# Shaping a minibinder against a putative phage-associated protein

Our target is a putative phage-associated protein from Pseudomonadota: MIDGQPITLGGREFVAPPVPFSCMRRFADVFEGRATPTVEVMADIVFAALKRNYPDLDQKVFEDECLDVGNLNLAFRAVMQASSAREAAPSGEA

Our starting binder: SDEEAIEEMFELLREAAEIAKEKNEKAYEVVEEQLDALEKYREGRMGARFFIALAQGGILNDLKLIQSKTGIDLSKVIELVEKVIEIMKKMFQ

This is the structural model for those sequences.
């Protein structure tokens, strides 16, 4: 399990690891500050990060049973904090 | 200069935190998280991209949600955080 930020979503405990690089590439406009992430983008980012520690996590079940309007922002912040704690160099270039 | 911009961001966030503290404890905690992120940025422990994403997605949206759920006017707090984001974007560009 990758070290990260502990969070509780929908009564289930998770350790939120850093975002995967593929997620940073997919949402480069968000991570380069050109776009504000929508609710859907934030949920996708959170799920992509959690999938690293919970490979059997189903996205629909996660979004229906764990994530909701009340905790999405907290979950997103936890993933951003976990990502910054791992960061030695923030650029995504090869 | 970058040092002047960083100090301006601290001043804006401290003002936002003072206003939020008088209005709503949860909003205060959210702003304090952004202040902590700015300190990490100054220490080289957080990059501008994660600072901006945290603020735009996590912090601003939570402040707006708190305002919506409670009816408490957080518009000044939100405005101050938006100013901080714009300063960081200019430094990053």
């Amino acid at each position: 399990m990758i070290d990260g930020q502990p969070i509780t979503l929908g009564g289930r405990e998770f350790v939120a690891p850093p975002v995967p690089f593929s997620c940073m590439r997919r949402f480069a406009d968000v991570f380069e500050g050109r776009a504000t992430p929508t609710v859907e983008v934030m949920a996708d980012i959170v799920f992509a990060a959690l999938k690293r520690n919970y490979p059997d996590l189903d996205q629909k079940v996660f979004e229906d049973e764990c994530l909701d309007v009340g905790n999405l922002n907290l979950a997103f912040r936890a993933v951003m904090q976990a990502s910054s704690a791992r960061e030695a160099a923030p650029s995504g270039e090869a | 200069s970058d040092e002047e911009a960083i100090e301006e961001m601290f001043e804006l966030l401290r003002e936002a935190a003072e206003i939020a503290k008088e209005k709503n404890e949860k909003a205060y905690e959210v702003v304090e998280e952004q202040l902590d992120a700015l300190e990490k940025y100054r220490e080289g422990r957080m990059g501008a991209r994660f600072f901006i994403a945290l603020a735009q997605g996590g912090i601003l949206n939570d402040l707006k949600l708190i305002q919506s759920k409670t009816g408490i006017d957080l518009s000044k707090v939100i405005e101050l955080v938006e100013k901080v984001i714009e300063i960081m974007k200019k430094m990053f560009q």

All the structures here are computer-generated, and every effect on binding is predicted from them rather than measured.

## Helix 3 and its neighbour, helix 2

We begin with two binder substitutions, Ala53→Met and Gln56→Ser. It seems from the prediction that this design binds less strongly than the current lead, our starting sequence. Methionine packs against the target's Val30, Phe31, Phe76 and Met80, a patch alanine only grazes. Serine, however, gives up glutamine's hydrogen bond and packing with target Thr36. That loss may outweigh the gain, or methionine may crowd the patch; we cannot separate the two.

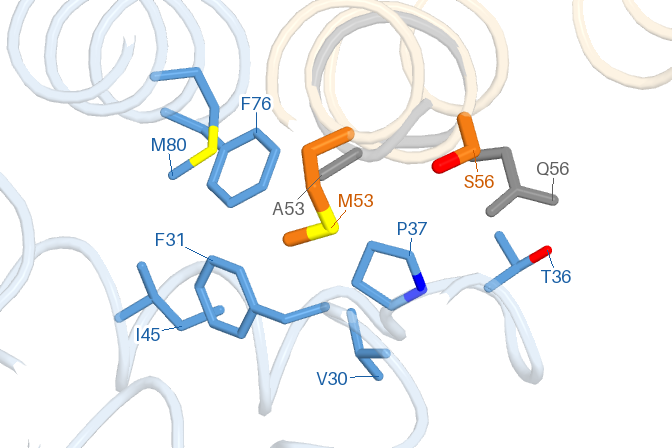
Ala53→Met and Gln56→Ser near target Val30, Phe31, Thr36, Phe76 and Met80, with old side chains gray, new ones orange and target residues blue. In every panel, a dashed line is a polar contact in that particular model; the description keeps to bonds found in a majority of the models.

Under Ile52→Lys and Asp62→Leu, predicted affinity moves downward. Ile52 only brushes target Gly33, whereas Asp62 packs on target Asn73 and forms a salt bridge with Arg77. Leucine cannot supply that charge, but the variant has no reliable pose, and either substitution could be responsible.

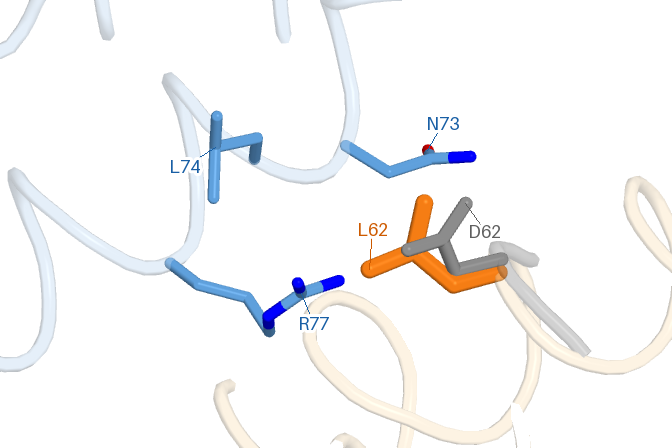
Asp62→Leu, laid onto the earlier pose, near target Asn73, Leu74 and Arg77.

With Val30→Arg and Leu65→His in place, the binder is expected to underperform the current lead. Its Val30 lies near target Arg77, so a second positive charge might be repelled, while histidine replaces a leucine that packs on target Val69. Both explanations are guesses, since the complex cannot be modelled confidently.

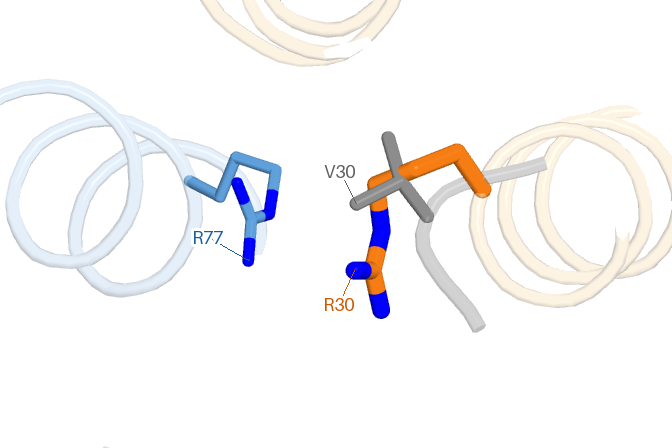
Val30→Arg beside target Arg77.

If we apply Gly58→Asp, predicted binding goes down sharply. In the current lead, Gly58 hydrogen-bonds through its backbone to target Arg77. An acid near an arginine sounds attractive, yet no convincing pose emerges. Perhaps this close approach leaves no room for a side chain.

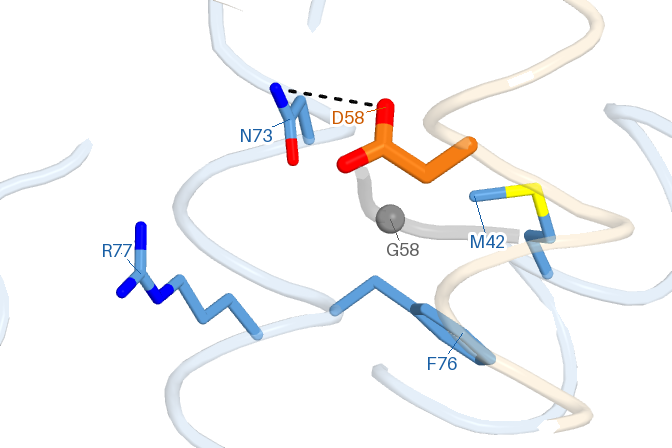
Gly58→Asp among target Met42, Asn73, Phe76 and Arg77.

## Helix 4 and the polar contacts

With Phe92→Asn, the modelled binder plausibly binds about as well as the current lead. Phenylalanine, on helix 4, rests against target Glu32, and asparagine makes no lasting contact. Elsewhere, binder Arg49 gains a salt bridge to target Glu87, so the ring is either dispensable or compensated for.

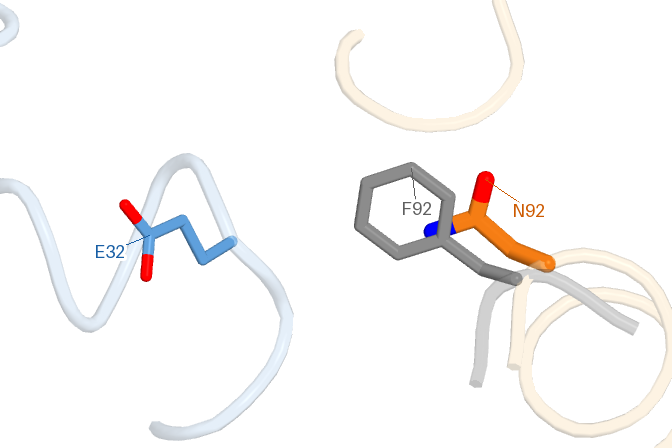
Phe92→Asn beside target Glu32.

The Asn61→Asp design seems, by prediction, to bind less strongly than the current lead. On helix 3, aspartate turns slight contacts into packing on target Met42 and a hydrogen bond to Asn73. But burying a charge beside methionine may be costly, and binder Leu54 also loses its packing on target Gln81. New contacts need not mean a better design.

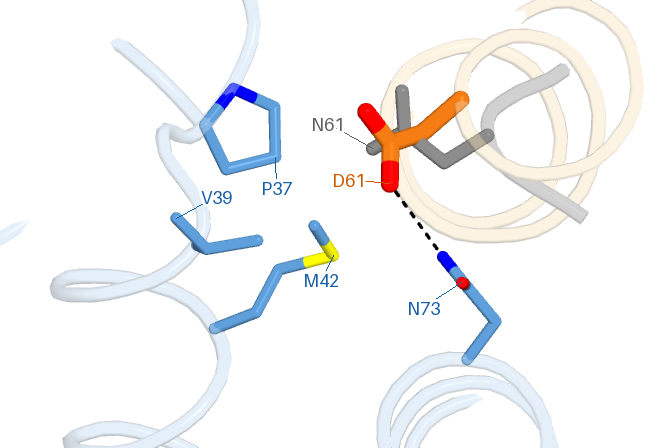
Asn61→Asp near target Pro37, Val39, Met42 and Asn73.

Under Glu33→Ser, computed affinity falls. From helix 2, glutamate forms a salt bridge with target Arg77 and a hydrogen bond to Gln81. Serine hardly reaches Arg77, and binder Lys40 and Leu54 lose their hold on Gln81 too. Length appears to matter here.

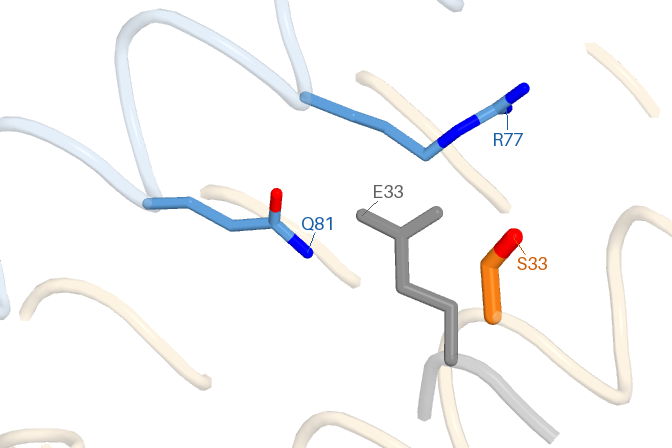
Glu33→Ser near target Arg77 and Gln81.

With Asn61→Ala in place, the binder roughly matches the current lead in the prediction. Both side chains just skim target Met42 and Asn73, while binder Asp62 picks up a hydrogen bond to Asn73. The amide seems unnecessary, which suggests that aspartate's trouble is its charge.

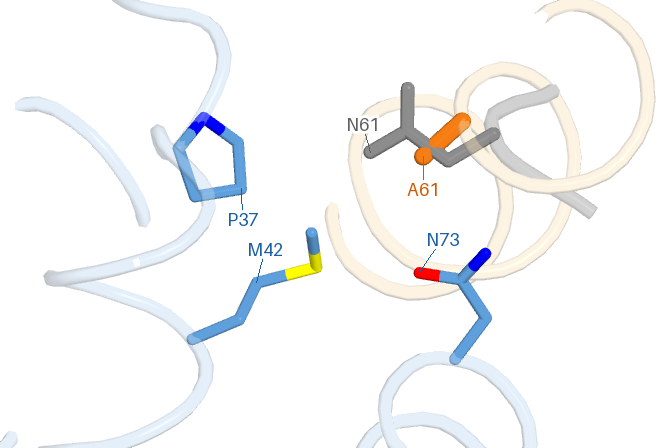
Asn61→Ala near target Pro37, Met42 and Asn73.

## The hydrophobic face and its rim

If we make Gly57→Leu, binding is expected to drop steeply. This helix 3 glycine lightly touches target Pro37, Met42, Asn73 and Phe76, which might look like a pocket to fill. Leucine yields no trustworthy pose, so the space is probably too tight.

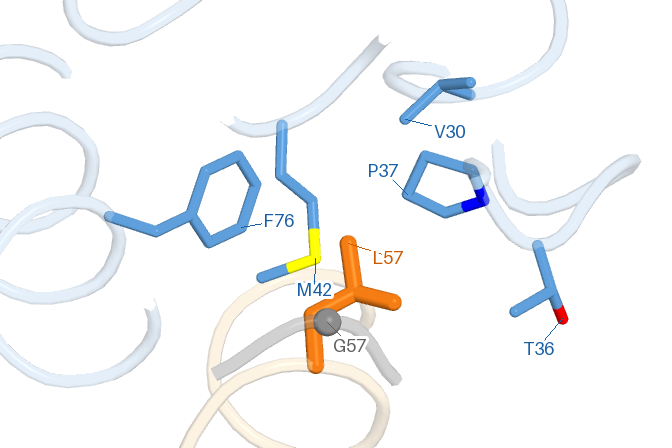
Gly57→Leu among target Val30, Thr36, Pro37, Met42 and Phe76.

Ala53→Phe plausibly makes binding much worse, according to the model. Alanine sits just within reach of target Phe31, Phe76 and Met80. An aromatic ring suits that chemistry, but the binder no longer docks convincingly, and the likely obstacle is size.

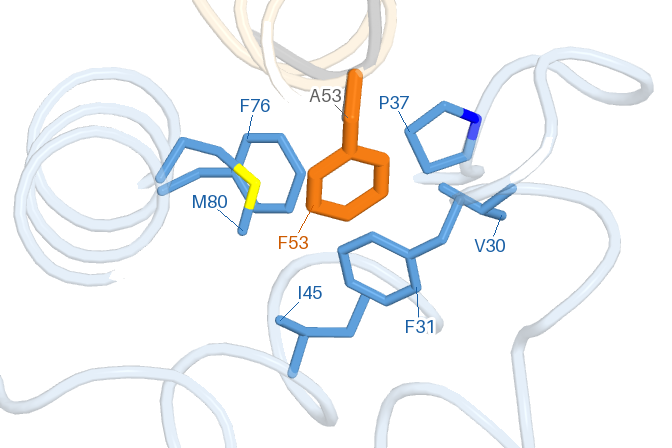
Ala53→Phe, laid onto the earlier pose, among target Val30, Phe31, Phe76 and Met80.

It seems that the design carrying Gly47→Ser and Phe50→Arg has weaker predicted binding than the current lead. Gly47, in the loop before helix 3, makes a backbone hydrogen bond to target Glu87. Phe50 packs across target Met24, Phe31, Ser83, Ser84 and Glu87. Putting a charge in place of that ring is the natural suspect, though the pose is uncertain and neither substitution is tested alone.

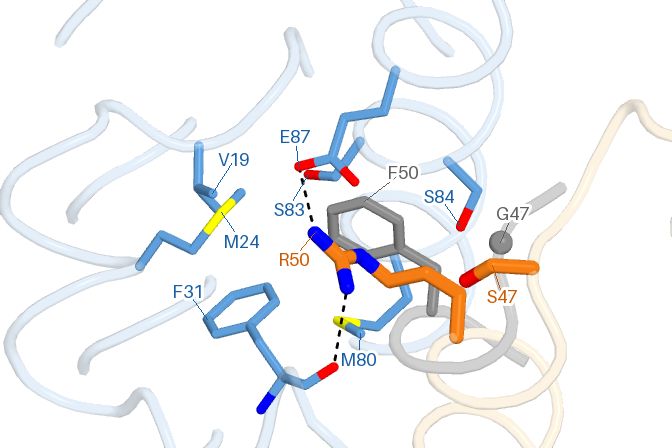
Gly47→Ser and Phe50→Arg near target Met24, Phe31, Ser83, Ser84 and Glu87.

Under Lys89→His, modelled affinity declines. Histidine keeps this helix 4 position's hydrogen bond to the backbone of target Gly33 and adds packing there. Binder Arg49 gains a salt bridge to target Glu87, while Leu54 slips off target Gln81. These contacts offer no clear explanation.

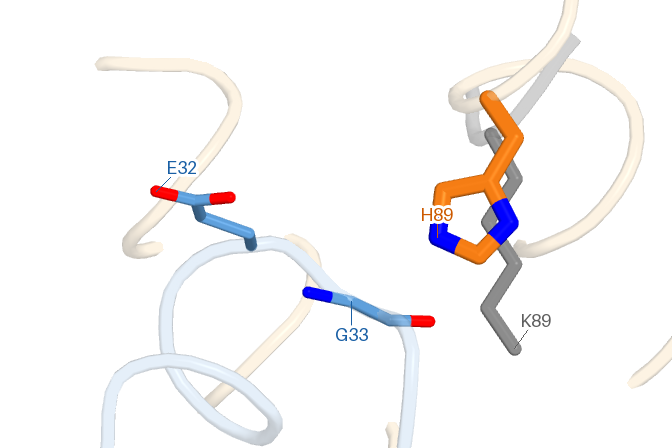
Lys89→His near target Glu32 and Gly33.

With Leu54→Phe in place, the binder is predicted to outperform the current lead, and we carry this substitution forward. Phenylalanine meets the same target residues as leucine: Arg77, Met80 and Gln81. Its broad ring presumably covers methionine and the long arms of arginine and glutamine more fully. Around it, binder Met46 gains packing on Gln81, while Lys40 loses its hydrogen bond there and Glu33 stops packing on Arg77.

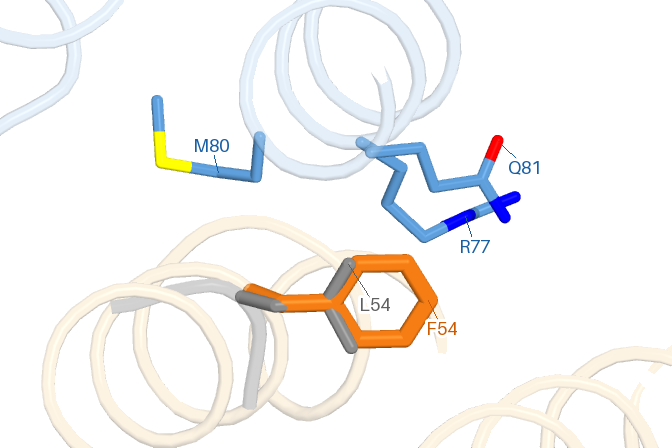
Leu54→Phe against target Arg77, Met80 and Gln81.

If we introduce Gly57→Phe into this new lead, computed binding goes far down. Where glycine grazes target Pro37, Met42, Asn73 and Phe76, phenylalanine gives no dependable pose. As with leucine, bulk probably holds the helix away from the target.

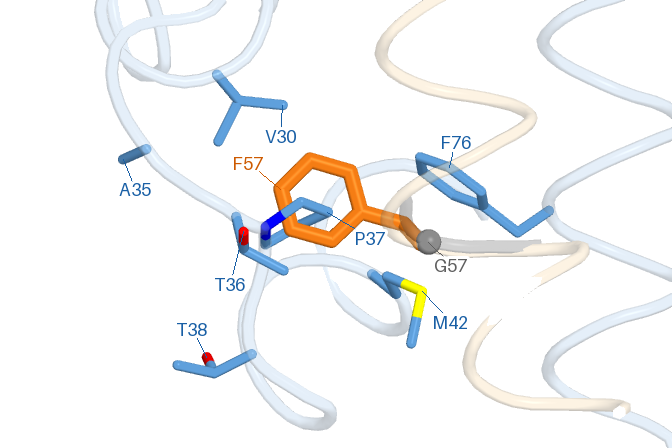
Gly57→Phe, laid onto the earlier pose, near target Thr36, Pro37, Met42 and Phe76.

With Gly58→Gln, the prediction is that the binder plausibly binds far worse. We again cannot place it with confidence, or confirm the backbone hydrogen bond to target Arg77. Neutral glutamine fares as poorly as charged aspartate, which points to space as the limit.

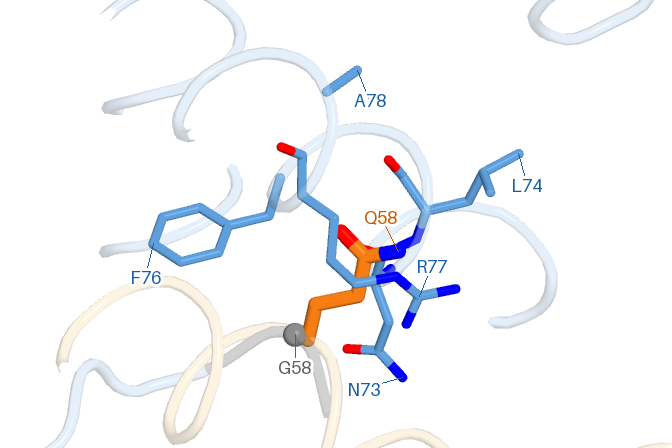
Gly58→Gln, laid onto the earlier pose, near target Asn73, Phe76 and Arg77.

## The loop and the helices on either side

The Gly47→Lys design seems, in the model, to bind about as strongly as the current lead. Glycine now only brushes target Ser84 and Glu87. Lysine makes a backbone hydrogen bond to Ser84 and packs on target Ala88, perhaps too near the exposed edge to matter.

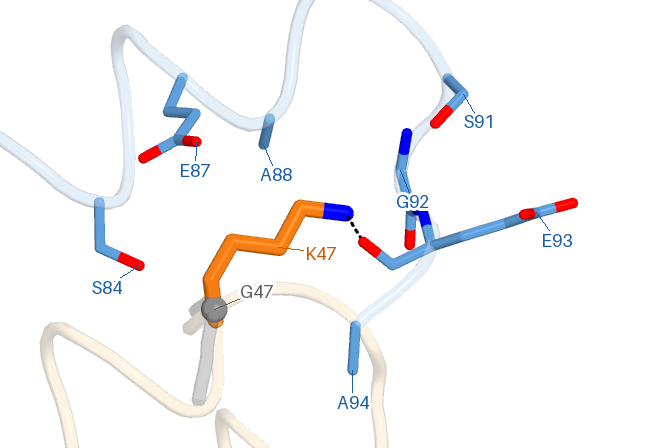
Gly47→Lys near target Ser84, Glu87 and Ala88.

Under Gly47→Pro and Asp62→Glu, predicted affinity moves upward, and the pair joins the current lead. Proline makes no persistent target contact in this design. Glutamate keeps aspartate's hydrogen bond and packing with target Asn73 but loses the salt bridge to Arg77, on which binder Glu33 packs once more. The contacts hardly explain the gain. Proline may stiffen the loop, and glutamate generally suits a helix better than aspartate, but we can credit neither alone.

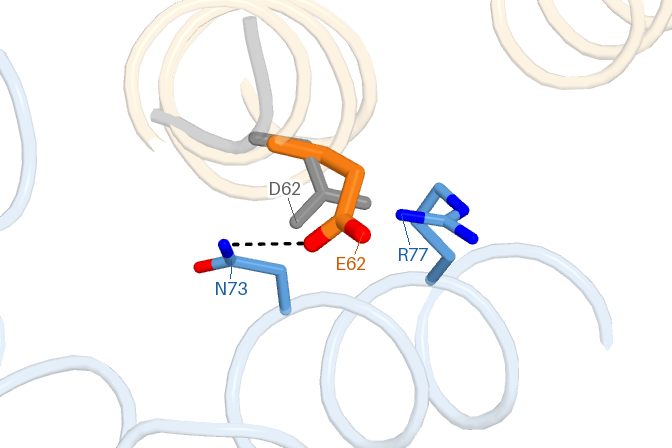
Asp62→Glu near target Asn73 and Arg77.

With Ala53→Pro in place, the binder is expected to outperform the current lead by a wide margin, so we keep it. Alanine by now packs on target Phe76 and Met80, and proline extends that to Val30 and Phe31. This is surprising, because proline often disrupts helices. Methionine reaches the same four residues in an earlier design, so shape may be what counts: a compact ring could fill a shallow hollow that larger side chains overfill.

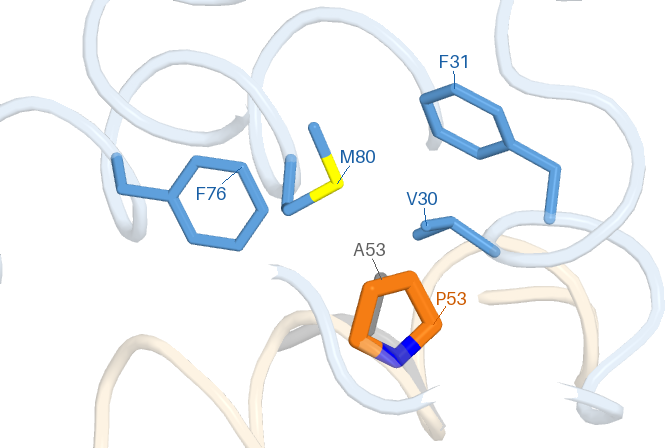
Ala53→Pro against target Val30, Phe31, Phe76 and Met80.

If we apply Glu33→Gln, predicted binding stays about flat, and the current lead keeps glutamate. The salt bridge with target Arg77 becomes a hydrogen bond. Taken with the serine result, this suggests that polar reach matters more than charge.

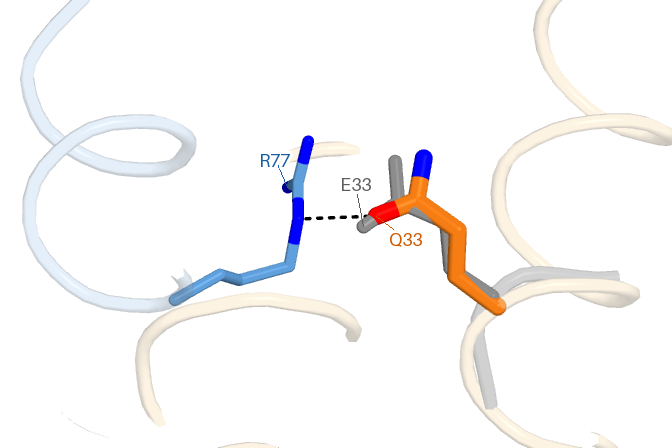
Glu33→Gln beside target Arg77.

## The whole interface

The best design carries Gly47→Pro, Ala53→Pro, Leu54→Phe and Asp62→Glu. It has a confidently modelled interface and is predicted to bind far better than the start.

Its sequence: SDEEAIEEMFELLREAAEIAKEKNEKAYEVVEEQLDALEKYREGRMPARFFIPFAQGGILNELKLIQSKTGIDLSKVIELVEKVIEIMKKMFQ

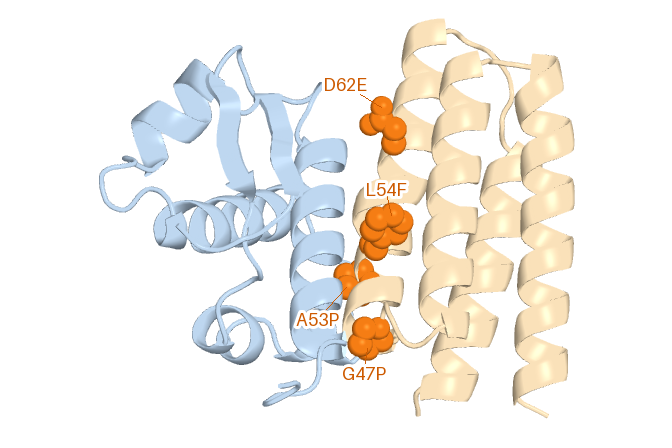
The whole final complex, with the target pale blue, the binder pale orange and side chains that differ from the start as orange spheres.

So what does this target want? The predictions favor a closely fitted hydrophobic face on helix 3. Binder Phe50 spreads from target Met24 and Phe31 to Glu87, compact Pro53 nestles against Val30, Phe31, Phe76 and Met80, and aromatic Phe54 covers Arg77, Met80 and Gln81. Glycine is favored at binder positions 57 and 58, where every replacement tried is predicted to be much worse.

Around that face, the predictions favor long polar side chains on the binder: glutamate or glutamine at 33 for target Arg77, and, less certainly, Gln56 for Thr36 and Glu62 for Asn73. Binder Pro47, which in the final model packs on target Ser84 and Glu87, has support only as Glu62's partner. Binder positions 47, 61 and 92 tolerate some change. The things to avoid are bulk at 53, 57 and 58, serine at 33, aspartate at 61, histidine at 89 and, probably, a charge in place of Phe50.